The site to be bound poses a chemical problem: a helix and a neighboring strand present many acidic side chains around a small nonpolar patch, and a binder must cover this surface without stranding charges away from water. The target is an archaeal tRNA (cytidine(56)-2'-O)-methyltransferase, and the binder is a nanobody. Every structure and outcome here is computed from a model of the interface, not measured.

Target sequence: MRPEITVVRLGHRQQRDKRITSHLGLTARAMGASHFVLCGDDDDKVLGTLVDVTETFGGHFTAEHHGKPLGYLRHFAKQGGQIVHLTMYGEDFESTTPKIPTDAPIAVVVGGAKVPGEIYKLANYNIAVGHQPHSEVAALALFLSELMGGVAGSEQFPGARLEVKPHPSGKVVIDHEEDSHTSQ

Starting nanobody, numbered sequentially along the chain: QVQLVESGGGLAKPGGSLRLSCVATGTIFRINPMGWYRQAPGKDRELVAEIFKNGSTNYADSVKGRFTISRDDAKNAVYLQMSDLKSEDTAVYYCNIRARVKVGGKMTPEDYWGQGTRVTVSS

Folding the sequences together gives this model.
């Protein structure tokens, strides 16, 4: 069973974190999350990138900015959702991930430079992908792969304009909106 | 909230010309495509012309060579230059855009339509 996944990015700094936050959002989408919540600076370029990719490559992925991360997460919990906080200080993800209920929505929280202690208390699970410092994007990808049983397949991305076809020696892309030679 | 303001319709004689304008207002992050549709009495709404951000265009066969669409991204405006007008061009013309907007923090593309401007071509 594949639960509905929201990825929540804390502490985004527009001038410093554009690339890492964009990569987090793109990874969330590619791994099968349905929603991305940007906290910290309201960065329309990051949000626009995620919308552009969703329009081009399909799926029902949505993105938003929310200025009050604790309020968002408390509401998410009140609605019956599970909160997972990815932190190197948490419990090992391989042994802990099977314990997460998959019959309710899950919010996966990825911190910034400083995470309020309240997040640790609010989370149903504080989970580490290893206990060494490394990339938050890697932590997200490995955790989502463990939770979801692998990378999302093409069936999760309906309505794509561009569809990549696996090929052993080249780039093969189908453009589903290509038509007459008189336009474009 | 996005609003479309159309202008330039009216009465023309066969062979005459009209220029339609449409300006989108509101907080808009991207518009692609922009276009014009028309609806004659008793008929379905049909595409007349559309223009993409990269400049490519698509025209209905019935207007090719007579109508020219253009856009001005600085003004969020789209124009339809109609030449060699025929009685068959009589219709209400609607501006249509697909605009990326943000509502409650959520960024999504949406379709917007003008209220329409009437074009009447009569001898």
């Amino acid at each position: 069973m594949r639960p509905e996944i929201t990825v929540v990015r804390l502490g985004h700094r527009q001038q410093r974190d554009k690339r890492i936050t964009s990569h987090l959002g793109l990874t969330a989408r590619a791994m099968g999350a349905s929603h991305f919540v940007l906290c910290g600076d309201d960065d329309d370029k990051v949000l626009g990138t995620l919308v552009d990719v969703t329009e081009t490559f399909g799926g029902h992925f949505t993105a938003e900015h929310h200025g009050k991360p604790l309020g968002y997460l408390r509401h998410f919990a009140k609605q019956g959702g599970q909160i997972v906080h990815l932190t190197m200080y948490g419990e090992d993800f391989e042994s802990t991930t099977p314990k997460i209920p998959t019959d309710a929505p899950i919010a996966v929280v990825v911190g910034g430079a400083k995470v309020p202690g309240e997040i640790y208390k609010l989370a149903n699970y504080n989970i580490a992908v290893g206990h060494q410092p490394h990339s938050e994007v890697a932590a997200l990808a490995l955790f989502l792969s463990e939770l979801m049983g692998g990378v999302a397949g093409s069936e999760q991305f309906p309505g794509a304009r561009l569809e990549v076809k696996p090929h052993p020696s080249g780039k093969v892309v189908i453009d589903h909106e290509e038509d007459s030679h008189t336009s474009q | 909230q996005v609003q479309l303001v159309e202008s330039g319709g009216g009465l023309a004689k066969p062979g005459g010309s009209l220029r339609l304008s449409c300006v989108a207002t509101g907080t808009i992050f991207r518009i692609n495509p922009m276009g014009w549709y028309r609806q004659a009495p008793g008929k379905d709404r049909e595409l007349v012309a559309e223009i993409f951000k990269n400049g490519s265009t698509n025209y209905a066969d019935s207007v090719k060579g007579r109508f020219t669409i253009s856009r001005d991204d600085a003004k969020n405006a789209v124009y339809l230059q109609m030449s060699d007008l025929k009685s068959e061009d009589t219709a209400v013309y609607y501006c249509n855009i697909r605009a990326r907007v943000k509502v409650g923090g959520k960024m999504t593309p949406e379709d917007y339509w003008g209220q329409g401007t009437r074009v009447t071509v009569s001898s």

At the outset, the binder's CDR3 loop lays Met107 against target Asp44, Leu47 and Val51, and Pro109 against Val51 and Glu55. The backbones of binder Gly105 and Met107 hydrogen-bond to target His65 and Ala63. Binder Lys102 forms salt bridges with target Asp42 and Asp44, as Arg30 and Arg100 do with Asp52. Each candidate is compared with its parent, the best design so far. Substitutions are always in the binder.

The first candidate pairs F29Y with P109I, and predicted binding is reduced. In the parent, Phe29 of CDR1 rests on target Asp44 while Pro109 covers Val51. The candidate cannot be placed reliably on the target, so neither substitution can be singled out.

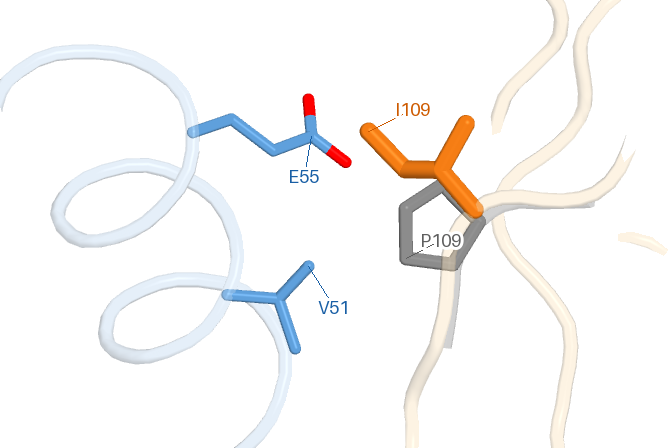
P109I is overlaid on the parent's pose near target Val51 and Glu55, with the old side chain gray, the new one orange and target residues blue. Here and below, any dashes link polar atoms that lie close in one sampled model; only those that persist from model to model count as bonds in the text.

Combining R100P, G104M and M107F also ranks lower. These replace the Arg100 that bridges to target Asp52, a glycine grazing the strand, and the methionine on the nonpolar patch. No dependable binding arrangement emerges, perhaps because proline and a rigid aromatic ring disturb the loop's fit.

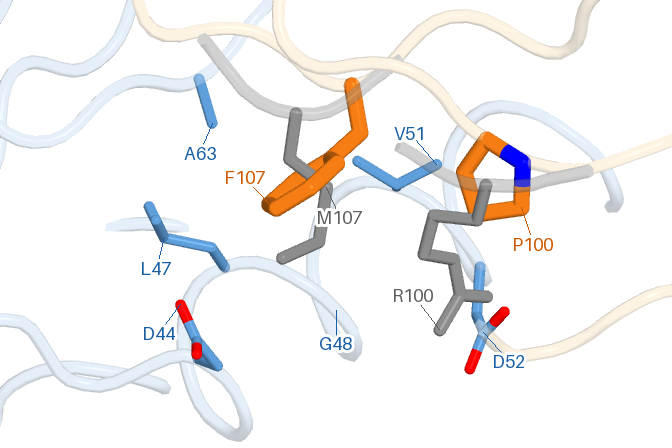
M107F and R100P are overlaid on the parent's pose by target Leu47, Val51 and Asp52.

With R30A, S56R and G104L, predicted binding is essentially unchanged. Ala30 gives up the salt bridge to target Asp52, Arg56 approaches the like-charged target Arg161, and Leu104 finds no lasting partner. The binder shifts and its Arg98 pairs with target Glu55, which may offset the costs. The starting design remains the parent.

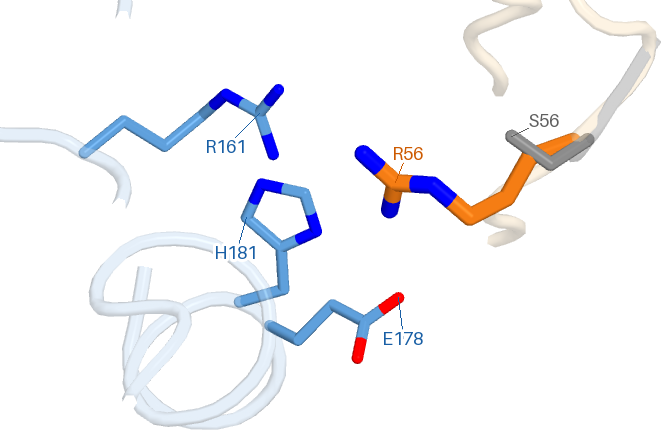
S56R appears near target Arg161, Glu178 and His181, with the old binder overlaid on the new pose.

F29Y together with R100L greatly improves predicted binding. Tyr29 extends the phenylalanine's contact with target Asp44 to Lys45 and Gly48. Leu100 surrenders arginine's contacts with target Gly48 and Asp52 and settles on Val51, a natural partner for an aliphatic side chain. Meanwhile binder Arg30 and Arg98 both gain salt bridges to Glu55. The likely benefit is nonpolar packing with the acids still paired. Both substitutions enter the parent.

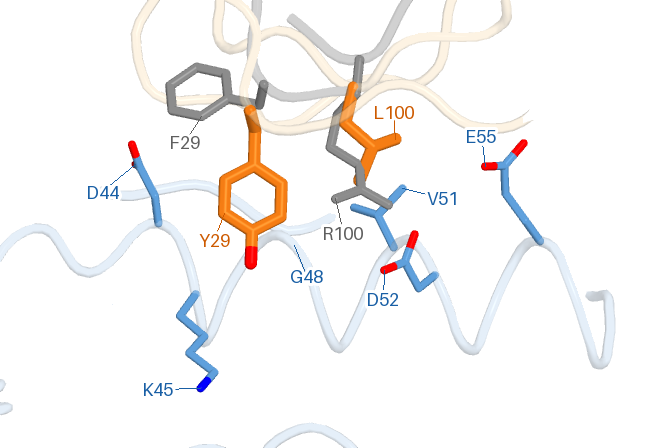
R100L and F29Y are shown with target Asp44, Lys45, Gly48, Val51, Asp52 and Glu55.

A candidate carrying Y29W, R30K and P109D is expected to be a much weaker binder. The parent's Tyr29 lies along the helix, and its Arg30 bridges target Asp52 and Glu55. The new contacts are uncertain, but aspartate in place of Pro109 would plausibly be repelled by Glu55 and cover Val51 poorly.

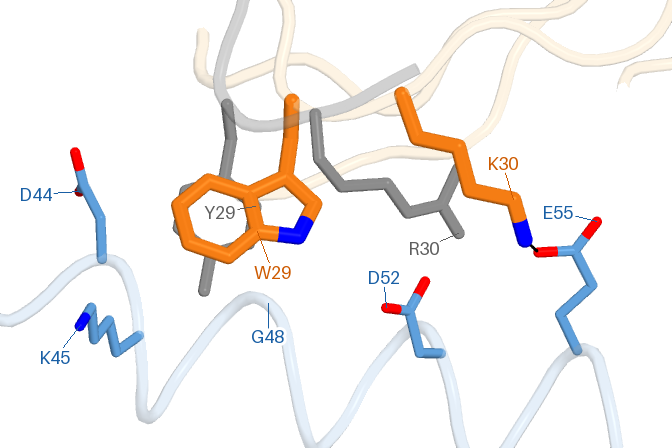
Y29W and R30K are drawn beside target Asp44, Lys45, Gly48, Asp52 and Glu55.

R30K, F52R and S56P together rank higher. Lys30 loses the link to target Glu55 but packs against Asp52 and keeps that salt bridge. In CDR2, where Phe52 had no stable contact, Arg52 pairs with target Glu177 and lies against Arg161 despite their shared charge. Pro56 only brushes target Arg161 and Asp175. The added CDR2 contacts may explain the gain, although they bring binder Glu50 near the like-charged Glu177. All three substitutions are carried forward.

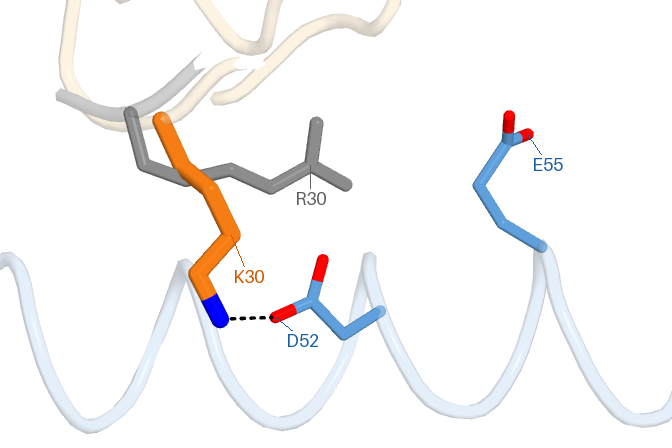
R30K is shown with target Asp52 and Glu55.

Making Y29H and K102L is predicted to be damaging. His29 retains target Lys45 and Gly48 but loses Asp44. Leu102 touches Asp44 yet cannot replace lysine's salt bridges to it and Asp42. Binder Leu100 picks up contacts with Gly48 and Asp52, apparently too little compensation.

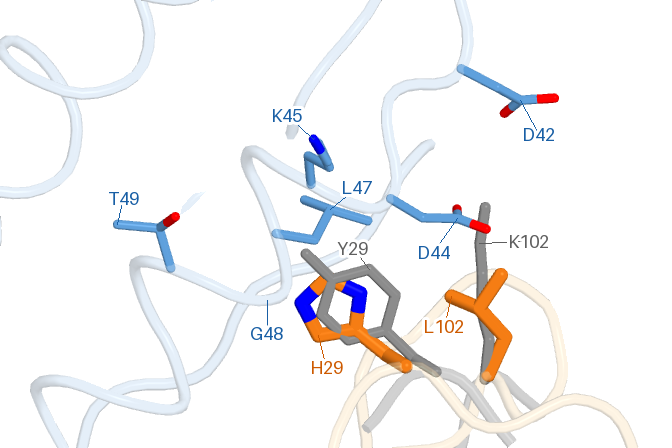
Y29H and K102L are shown around target Asp42, Asp44, Lys45 and Gly48.

Predicted binding falls sharply with R52I, R98N and K102R. Isoleucine and asparagine remove the charges that paired with target Glu177 and Glu55, a plausible cause. Arg102 preserves the charge facing Asp42 and Asp44, but without a trustworthy model of the complex its own effect is unknown.

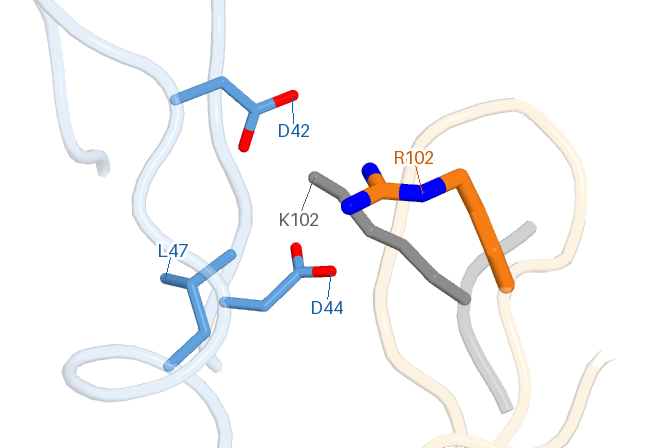
K102R is overlaid on the parent's pose near target Asp42, Asp44 and Leu47.

The pair P56W and M107T ranks far lower. Pro56 is peripheral, whereas Met107 spans target Asp44, Leu47, Gly48 and Val51 in this parent. The binder's placement becomes uncertain, possibly because short, polar threonine cannot fill methionine's space.

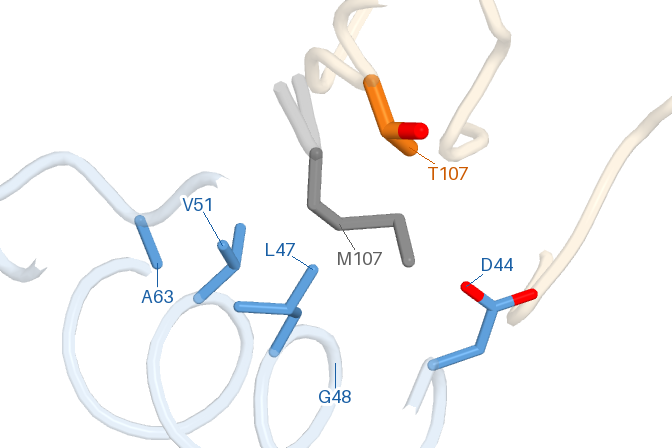
M107T is overlaid on the parent's pose by target Leu47, Gly48, Val51 and Ala63.

Y29D, R52K and L100V yield what is expected to be a far weaker binder. Asp29 loses tyrosine's hold on the acidic helix, and the shorter Val100 scarcely reaches target Val51. Lys52 still pairs with target Glu177 but no longer packs against Arg161. As the binder shifts, Lys30 gains target Gly48 while Met107 leaves Gly48 and Val51. Keeping a salt bridge seems not to make up for this lost packing.

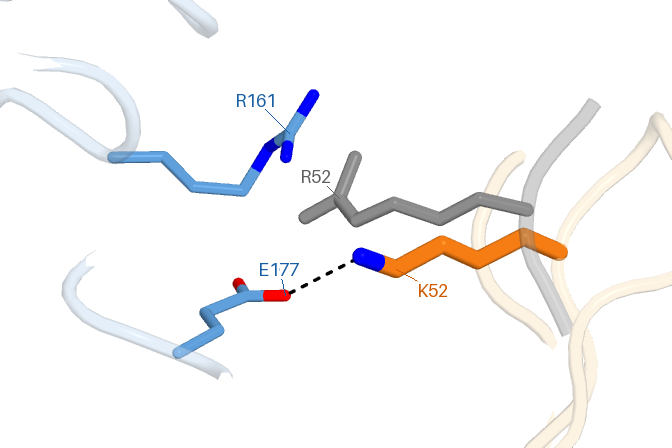
R52K is drawn with target Arg161 and Glu177.

L100M with P109E is predicted to be severely damaging. Met100 keeps target Val51 and adds Gly48, but Glu109 trades proline's packing for a negative charge near Asp52 and Glu55. The binder moves, and its Arg52 parts from target Arg161. Repulsion at position 109 is the likelier cause, though it is not tested alone.

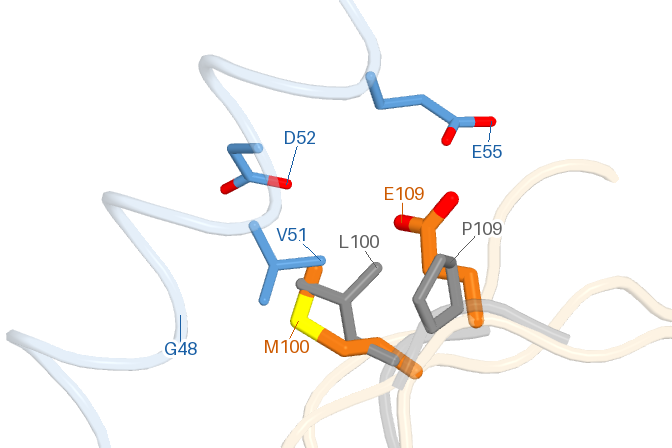
P109E and L100M are shown with target Gly48, Val51, Asp52 and Glu55.

Introducing Y29S, K30Y and P109G greatly reduces predicted binding. They remove the ring on the helix, a charge facing target Asp52, and the rigid proline over Val51. Any of these could contribute, and the model settles on no reliable arrangement.

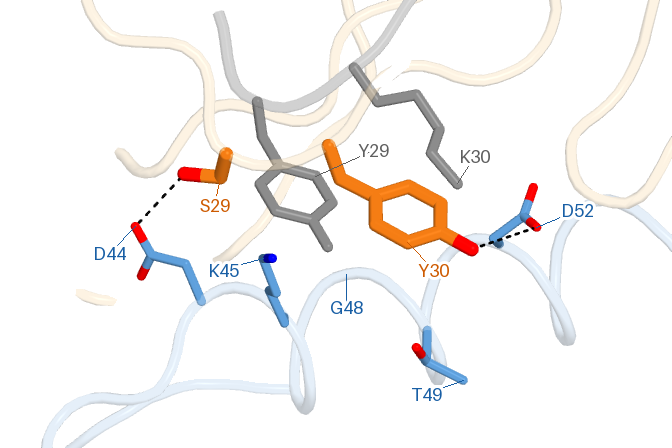
Y29S and K30Y appear beside target Asp44, Lys45, Gly48 and Asp52.

A candidate with P56W, K106G and D111S ranks lower. Trp56 merely grazes target Thr182, and position 111 makes no lasting contact either way. Gly106 lacks the side chain that lay across target Thr62 and Glu64, the clearest loss. Since a binding arrangement survives with Trp56 here, M107T looks the more likely cause of the earlier pair's decline.

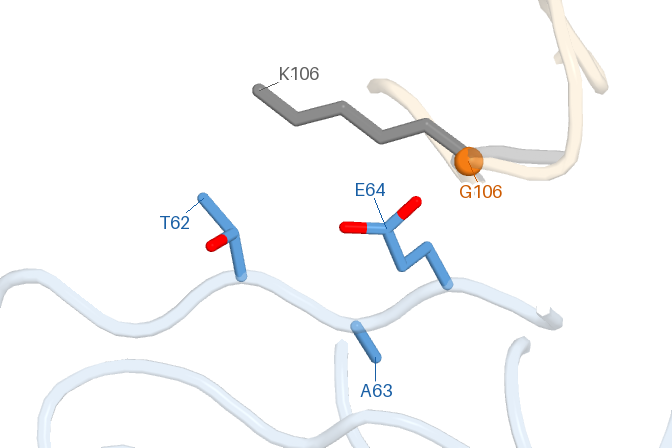
K106G is shown along target Thr62, Ala63 and Glu64.

The combination of P33V and E50M is predicted to be advantageous. Neither residue at position 33 holds a contact with the target. Met50 packs against target Glu177 where Glu50 presented a like charge, so relief of repulsion is a reasonable explanation. Binder Asn32 gains a hydrogen bond to target Asp52 and Leu100 gains Gly48, while Tyr29 releases Lys45 and Gly48. Both substitutions join the parent.

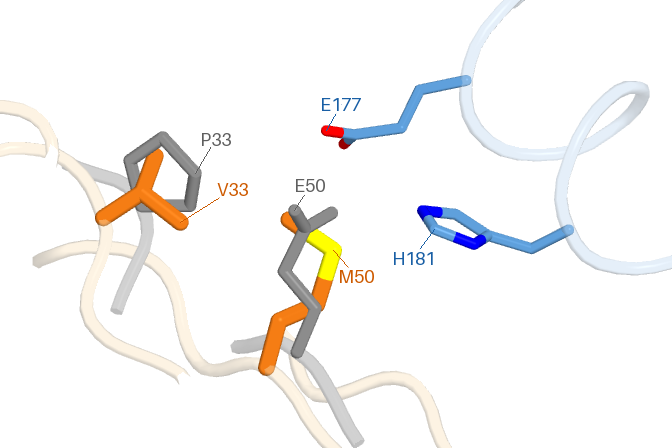
E50M and P33V are drawn with target Glu177 and His181.

With L100S and M107T, predicted binding is strongly reduced. Leu100 covers target Gly48 and Val51, and Met107 covers Asp44, Leu47 and Val51. Two small polar replacements probably leave this patch poorly filled, though the resulting contacts cannot be established.

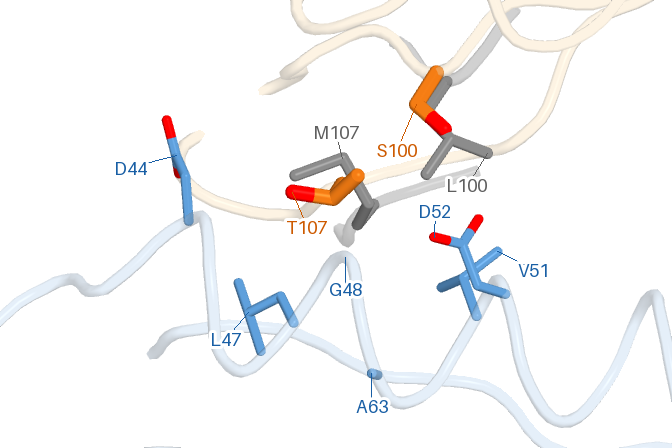
M107T and L100S are overlaid on the parent's pose near target Leu47, Gly48 and Val51.

The best design overall carries F29Y, R30K, P33V, E50M, F52R, S56P and R100L. It ranks far above the start, and its interface is predicted with confidence.

Final sequence: QVQLVESGGGLAKPGGSLRLSCVATGTIYKINVMGWYRQAPGKDRELVAMIRKNGPTNYADSVKGRFTISRDDAKNAVYLQMSDLKSEDTAVYYCNIRALVKVGGKMTPEDYWGQGTRVTVSS

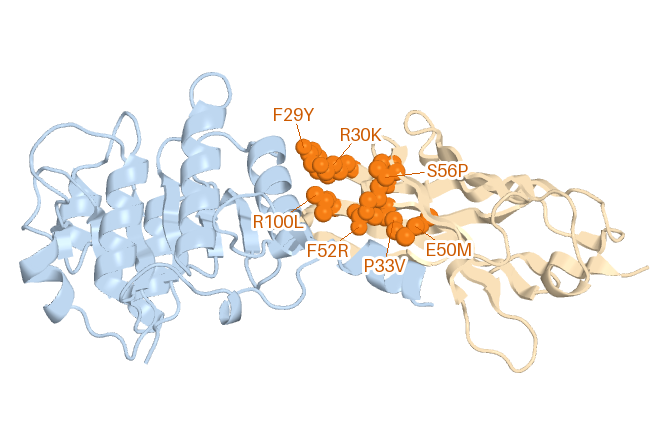
The final complex shows the target in pale blue, the binder in pale orange and the substituted side chains as orange spheres.

Although no substitution is tested alone, the predictions favor a nonpolar center bordered by positive charges. Binder Leu100, Met107 and Pro109 cover the helix around target Val51, with Tyr29 against Asp44. The backbones of binder Gly105 and Met107 bond to the strand, and Lys106 lies across it. Around this center, binder Lys102 pairs with target Asp42 and Asp44, Lys30 with Asp52, Arg98 with Glu55, and Arg52 with Glu177, which also seems to prefer uncharged methionine at binder position 50. The predictions disfavor acids at binder positions 29, 50 and 109, small or polar side chains at 100 and 107, loss of the proline at 109, and removal of the charges at 52, 98 and 102.